# Fitting a minibinder to a Klebsiella glycosyltransferase

The site on this glycosyltransferase from Klebsiella pneumoniae poses a mixed chemical problem. A helix exposes leucines and phenylalanines close to positively charged side chains, and a strand runs alongside it. A binder has to cover the oily surface while accommodating the charges and backbone polar groups around it.

Target sequence, possibly a single domain of the enzyme: MVCIPERILAHQLMPVFLFLKLFRRYDKVVFIDSDTVVKADLGELLDVPLGNNLVAAVKDIVMEGFVKFSAMSASDDGVMPAGEYLQKTLNMNNPDEYFQAGIIVFNVKQMVEENTFAELMRVLKAKKYWFLDQDIMNKVFLLSSHISAIRVERLSW

Starting minibinder, 67 residues: DLEERALDELEPQLQRALDEARARGLRGPIVAQLDVERSPDSVRMRLRVRFVDPDPSRSFTVEVEAQ

Folding the sequences together gives this model.
């Protein structure tokens, strides 16, 4: 008798900002997801201008495609086209401001000073978002993000 | 829930690494790489942290893991 076990795929990633809180002693943290290849050395990543921004990040070309082709979102705000989702749920009028979470430079010193971790937790607890912690960070950092020209590649698969 | 338990297991390991970096006087940036592998009954987390110094001989990488 051969029993084929049911395979369950990972569904929800742990919010990255829960890890980031452990690094609150540092002024700046560069976070790189395992499926992201960064075409920059560490010095270039650290020299990315933050100004008054809480993060520097890279535009999400996948979400750009979803907006262009009107992919349907799924969140606690219901099902709507991606462009409407960004505007209504994330309060984002310019989809070119939507960043991906594969690489993020966090201004942790300023996040601590502004109590940003509390705001991230409040937004996390309020509702479920289509892209989980990536959407939470886009919502919270909306007016405090810099879209960097750092070149990245996602690993296939 | 499983992820919170894995974080609780990682935290003491990470805090020891951060304390060591502070004791070495490292003040440079941190590069963190998180790998999460989820199965029906468990979560494995691997966190790779690079502590960077302008003197390359003082830089080091720590890898911590939880299940």
């Amino acid at each position: 008798m051969v029993c084929i076990p049911e395979r369950i795929l990972a569904h929800q990633l742990m919010p990255v900002f829960l890890f980031l809180k452990l690094f609150r002693r540092y002024d700046k943290v560069v976070f790189i997801d395992s499926d992201t290849v960064v075409k920059a050395d560490l010095g270039e990543l650290l020299d990315v201008p933050l100004g008054n921004n809480l993060v520097a990040a890279v535009k999400d070309i996948v979400m750009e495609g979803f907006v262009k082709f009107s992919a349907m979102s799924a969140s606690d705000d219901g099902v709507m086209p991606a462009g409407e989702y960004l505007q209504k749920t994330l309060n984002m009028n310019n989809p070119d401001e939507y960043f991906q979470a594969g690489i993020i430079v966090f201004n942790v010193k300023q996040m601590v000073e502004e109590n940003t971790f509390a705001e991230l937790m409040r937004v996390l607890k309020a509702k479920k978002y289509w892209f989980l912690d990536q959407d939470i960070m886009n919502k919270v950092f909306l007016l405090s993000s810099h879209i960097s020209a750092i070149r990245v590649e996602r690993l296939s698969w | 829930d499983l992820e919170e338990r894995a974080l609780d297991e990682l935290e003491p390991q990470l805090q020891r690494a951060l304390d060591e970096a502070r004791a070495r006087g490292l003040r440079g940036p941190i590069v963190a790489q998180l790998d999460v592998e989820r199965s029906p009954d468990s979560v494995r987390m691997r966190l790779r942290v690079r502590f960077v110094d302008p003197d390359p001989s003082r830089s080091f990488t720590v890898e911590v893991e939880a299940q």

Nothing here was made or assayed, so every structure and every effect on binding is a computed prediction.

The starting binder meets the target with its first helix, a loop and two strands. Each step makes several replacements in the reference, the best design so far, and is compared with it. Replacements are always in the binder, and the target's residues are labelled as such.

Step 1. I30P with V31T is expected to enhance affinity. In the loop, I30 rests on target F23 and Y26 and forms a backbone hydrogen bond with target V30; P30 keeps only Y26. On the first strand, T31 gives up valine's contact with target I32. The binder shifts, bringing its L18 against target R25. These contacts do not explain the gain, though proline may stiffen the loop. Both replacements enter the reference.

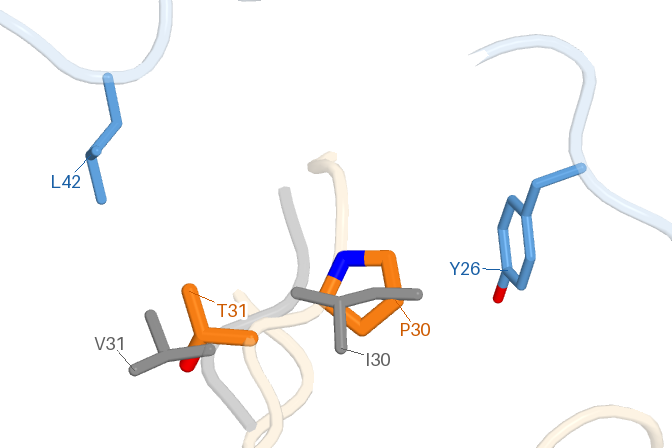
I30P and V31T near target Y26 and L42, with the old binder laid onto the new pose, old side chains gray, new ones orange and target residues blue. Throughout, dashed lines are the polar contacts of just the one model drawn; the text counts only contacts that most of the models share.

Step 2. Combining E11L and L47D is expected to reduce affinity sharply, and the variant cannot be placed reliably. In the reference, E11 on the helix touches target L22 and forms a salt bridge with target R24, while L47 on the second strand lies against target F19. Leucine cannot form that bridge, and aspartate would put a charge against an aromatic ring. Either could be responsible, and neither is kept.

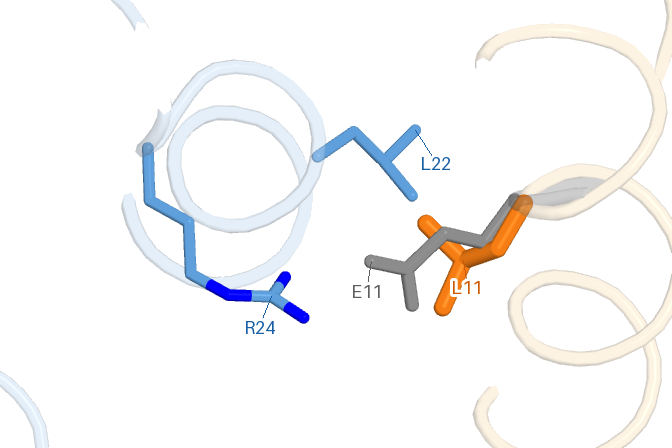
E11L beside target L22 and R24, with the variant laid onto the earlier pose.

Step 3. For E3K, P30M and L34K together, expected affinity falls steeply and no dependable binding arrangement emerges. E3 only grazes target M14, but P30 sits on target Y26 and L34, on the first strand, covers target F19. Burying lysine's charge there is a plausible cost, although the other replacements may contribute. The reference stands.

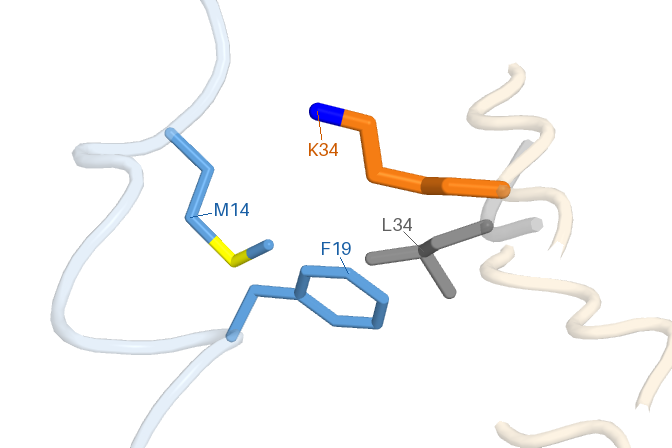
L34K near target M14 and F19, with the variant laid onto the earlier pose.

Step 4. The set D8A, D19A and P54I is expected to reduce affinity. Positions 8 and 54 make no lasting target contact before or after, whereas helix residue D19 loses a salt bridge with target R25. As the binder shifts, its L18 also leaves that arginine, as does its like-charged R22. The missing bridge is the most visible candidate for the loss, and the set is dropped.

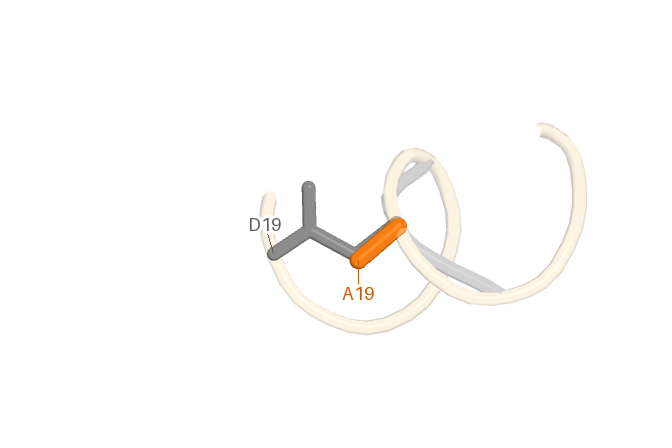
D19A, with the old binder laid onto the new pose and no target residue close enough to draw.

Step 5. L14Y paired with M45K is expected to reduce affinity greatly, leaving the binder's placement uncertain. L14 projects from the helix onto target L22 and F23, while M45 on the second strand just brushes target M14. Tyrosine may fit poorly in leucine's place, and lysine adds a charge near a nonpolar surface. The reference is unchanged.

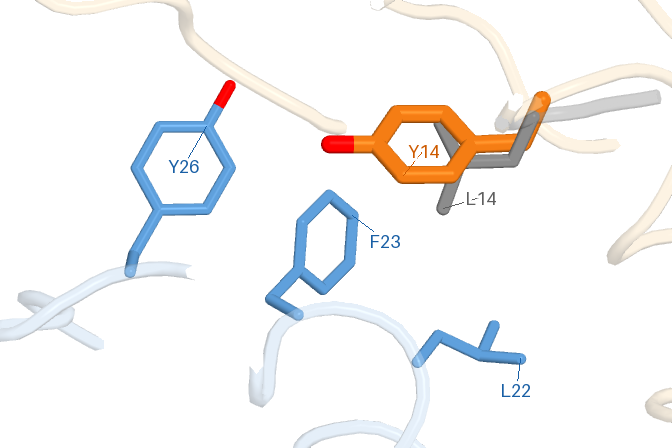
L14Y among target L22, F23 and Y26, with the variant laid onto the earlier pose.

Step 6. Three helix replacements, L7F, Q15Y and L18I, are expected to leave affinity about the same. F7 retains leucine's contacts with target M14, L18 and L22 and adds target F19. Y15 exchanges a hydrogen bond to target R25 for packing against it and a bond to the backbone of target L22. However, I18 keeps target Y26 but loses R25, and binder E11 leaves target L22. Gains and losses may cancel, and the reference stays.

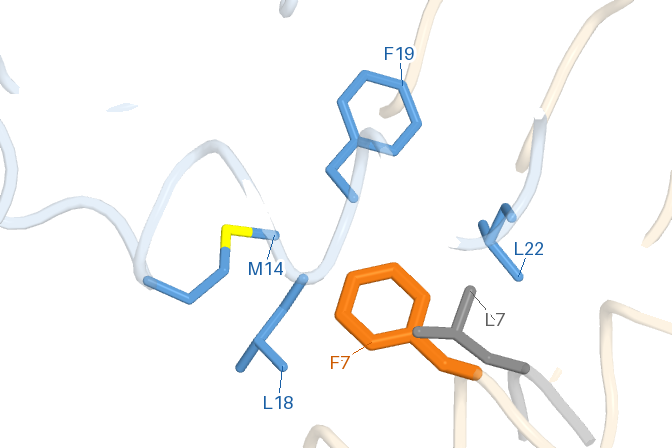
L7F with target M14, L18, F19 and L22.

Step 7. With L7D, E11M and P30K, a large drop in affinity is expected, and the model finds no convincing complex. Aspartate brings a charge to where L7 meets target M14, L18 and L22. Methionine cannot reproduce E11's salt bridge with target R24, and lysine displaces the proline lying on target Y26. Each is a possible liability, and all are discarded.

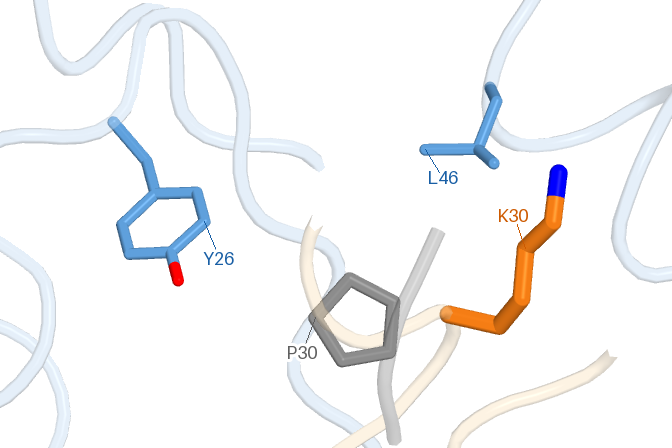
P30K near target Y26 and L46.

Step 8. A32F and R38F, both on the first strand, are expected to reduce affinity. F32 touches target F23 as alanine does, and F38 reaches target L13 where arginine had no lasting partner. Yet the binder shifts and its L18 loses target R25. The ring at position 32 may be too bulky for a spot that alanine already fills. Neither is retained.

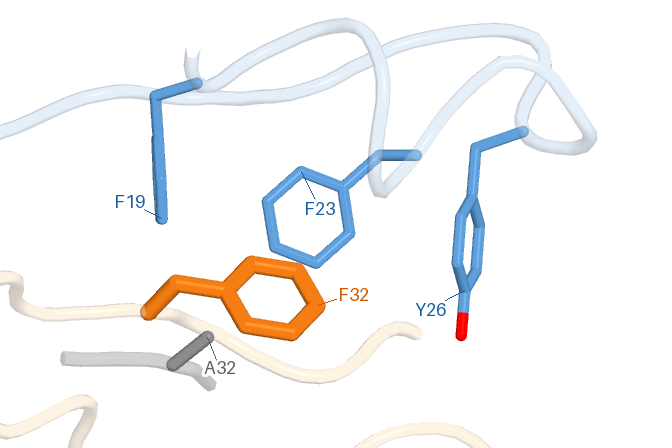
A32F with target F19, F23 and Y26.

Step 9. E4D together with L18Q is expected to enhance affinity greatly. The binder adopts a different pose, in which D4 forms a salt bridge with target K21, whereas E4 merely skimmed target M121. Farther along the helix, Q18 gives up leucine's contact with target R25 but both lies against target Y26 and hydrogen-bonds to it. These polar pairings may anchor the helix on either side of its oily middle, though their shares cannot be separated. This design becomes the reference.

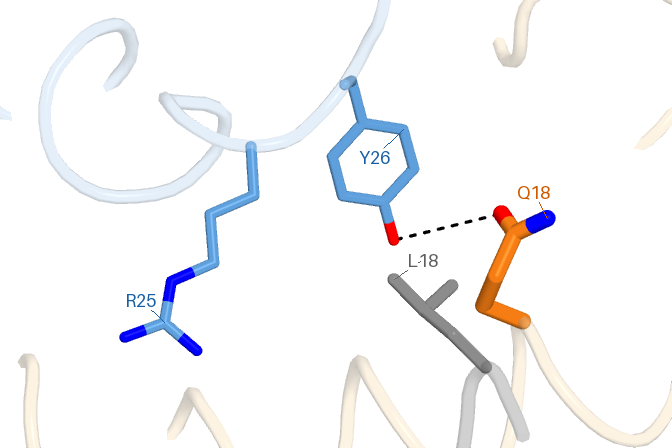
L18Q beside target R25 and Y26.

Step 10. Introducing E3K and L14K is expected to reduce affinity severely, with no trustworthy pose. In the new reference, E3 rests on target L18, and L14 nestles among target L22, F23 and Y26. Lysine at 14 would probably be costly to bury, and both lysines bring positive charge toward an already basic site. The pair is rejected.

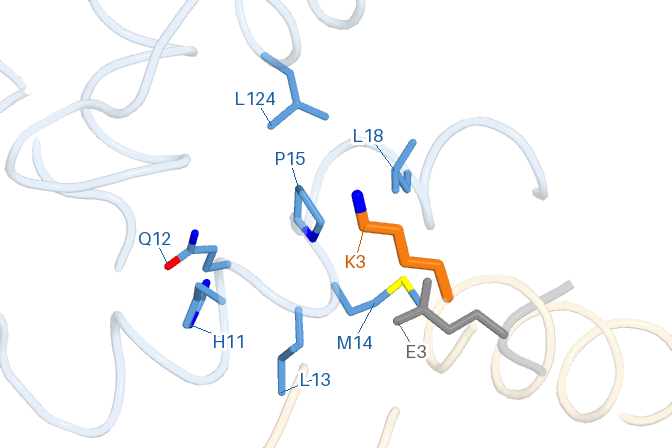
E3K near target H11, Q12, L13, M14, P15, L18 and L124.

Step 11. L7S with L14F is expected to reduce affinity by a wide margin. Leucine 7 leans on target K21, but the small serine makes only glancing contact with target L18 and L22. F14 keeps the same partners as leucine, target L22, F23 and Y26, yet the binder settles in a different pose. Lost packing at 7 or extra bulk at 14 could account for this. The reference holds.

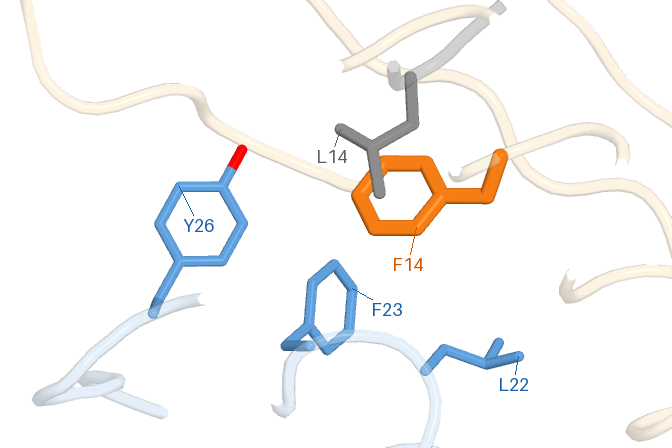
L14F against target L22, F23 and Y26.

Step 12. From E3S, Q18M and Q33V, much lower affinity is expected. S3 loses target L18, and M18 lies on target R25 and Y26 without glutamine's hydrogen bond. On the first strand, Q33 touches target I32 and bonds to the backbone of target D33; valine only grazes target P5 and F19. In the shifted pose, binder Q15 gains target R25 and P29 gains target L46, but L14 leaves target Y26, and T31 and A32 part from target I32. Looser strand pairing may contribute, and nothing is kept.

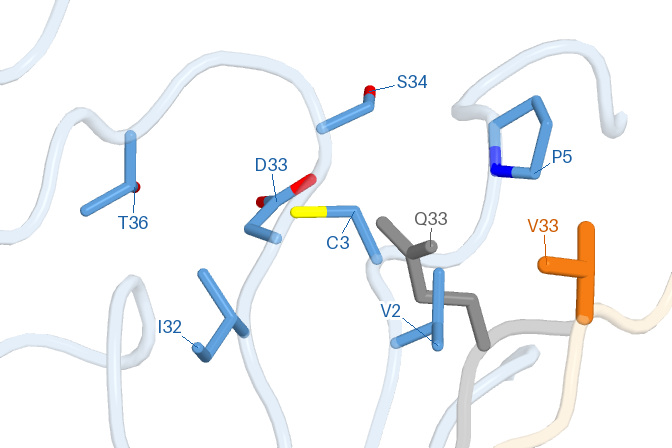
Q33V near target V2, C3, P5, I32, D33, S34 and T36.

Step 13. P54D, E63R and V64L are expected to enhance affinity. Position 54 lies in a loop and the other two on the third strand, and none makes lasting contact with the target before or after. The contacts therefore offer no explanation, although an effect on the binder's own fold is possible. All three join the reference.

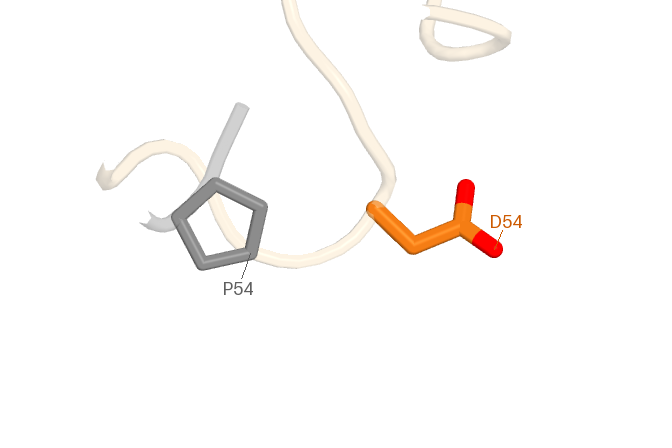
P54D, with the old binder laid onto the new pose and no target residue close enough to draw.

Step 14. The pair E3H and P30S is expected to reduce affinity substantially. H3 keeps glutamate's contact with target L18, but S30 loses both target Y26 and the backbone hydrogen bond to target V30 that proline makes in this pose. The binder shifts, its L14 leaving target Y26 and its T31 and Q33 leaving target I32. A more flexible loop may hold the adjoining strand less well. The reference remains.

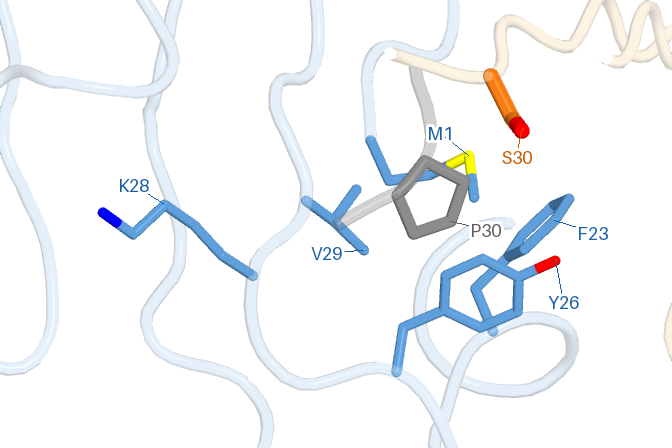
P30S near target M1, F23, Y26, K28 and V29.

Step 15. Taken together, Q18R, P30I and T31L are expected to reduce affinity heavily. R18 still touches target Y26 but loses the hydrogen bond. I30 preserves proline's contacts with target Y26 and V30, and L31 preserves threonine's with target V30 and I32. Binder E11 even gains a salt bridge with target R25, and Q33 gains packing on target D33 and S34. The lost bond may matter, but the contacts hardly explain so large a fall. The variant is set aside.

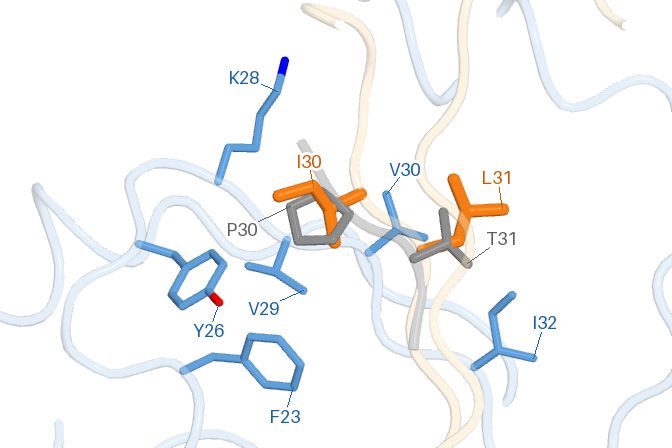
P30I and T31L with target F23, Y26, K28, V29, V30 and I32.

Step 16. A32L plus L47Y is expected to reduce affinity strongly. L32 retains target F19 and the backbone bonds to target V30 and I32, but trades target F23 for F31. Y47 moves from target L22 and F23 to M14 and F19. Binder E11 and L34 gain contacts, while D4 loses target K21, L14 loses target Y26 and Q33 loses target I32. The larger side chains seem to push the binder out of position, echoing A32F. Both are dropped.

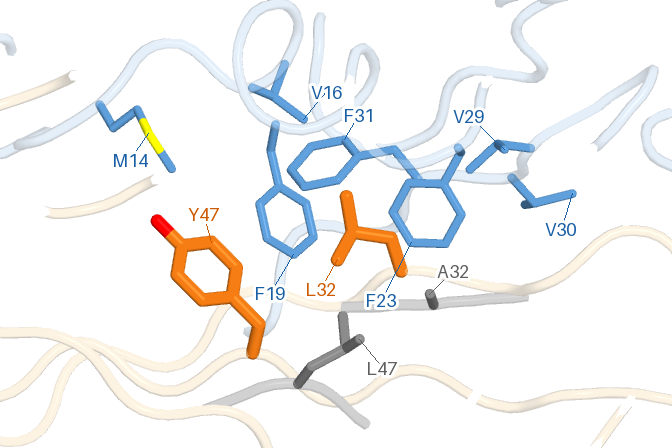
A32L and L47Y with target M14, V16, F19, F23, V29, V30 and F31.

Step 17. Far lower affinity is expected with D4E, L7F and F51N. The binder takes a different pose, and E4, despite carrying the same charge as aspartate, forms no salt bridge with target K21. F7 also leaves K21, keeping target L18 and L22 and adding M14 and F19. On the second strand, N51 loses a faint contact with target Y26. L7F was tolerated in step 6, so its companions or the changed setting may be responsible. The reference is retained.

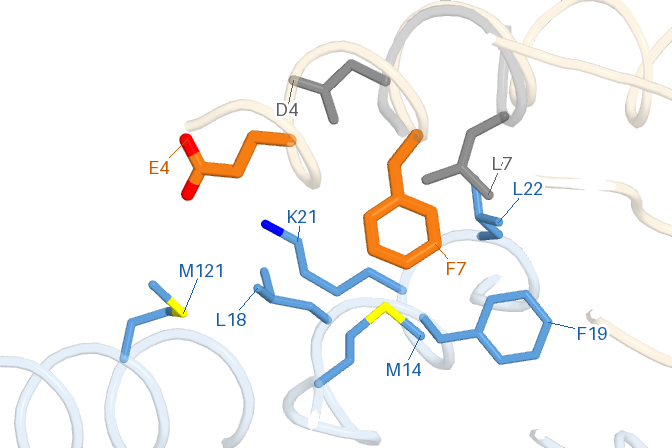
L7F and D4E with target M14, L18, F19, K21, L22 and M121.

Step 18. E3D, L10F and F51Q are expected to reduce affinity drastically, and the complex cannot be modelled with confidence. In the reference, E3 touches target L18, L10 lies on target L22 and F51 skims target Y26. Aspartate shortens the reach, phenylalanine may crowd the helix interface, and glutamine could weaken the binder's own packing. None is carried forward.

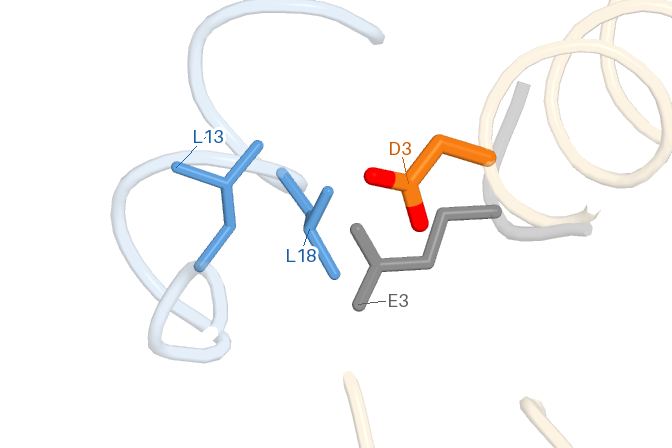
E3D near target L13 and L18, with the variant laid onto the earlier pose.

The best design overall comes from step 13 and carries E4D, L18Q, I30P, V31T, P54D, E63R and V64L. Its interface is modelled with confidence, and its expected affinity is far above that of the start.

Final sequence: DLEDRALDELEPQLQRAQDEARARGLRGPPTAQLDVERSPDSVRMRLRVRFVDDDPSRSFTVRLEAQ

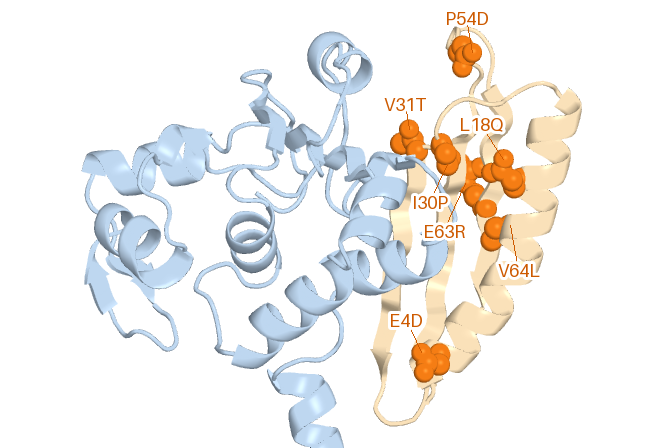
The final complex, with the target pale blue, the binder pale orange and side chains that differ from the start as orange spheres.

For this target, the predictions favor an aliphatic center with polar partners around it. Binder L7, L10, L14, L34 and L47 cover the patch formed by target L18, F19, L22 and F23, with a small alanine at 32. At the rim, they favor a short acid at 4 for target K21, glutamates at 3 and 11 for target L18 and R24, and glutamine at 18 for target Y26. P30 and A32 pair with the target strand's backbone at V30 and I32, supported by T31 and Q33.

Because no replacement is tried alone, the cautions are inferences. The predictions weigh against charges at binder positions 7, 14, 34 and 47, larger side chains at 10, 14, 32 and 47, and giving up the proline at 30 or the polar pairings at 4 and 18.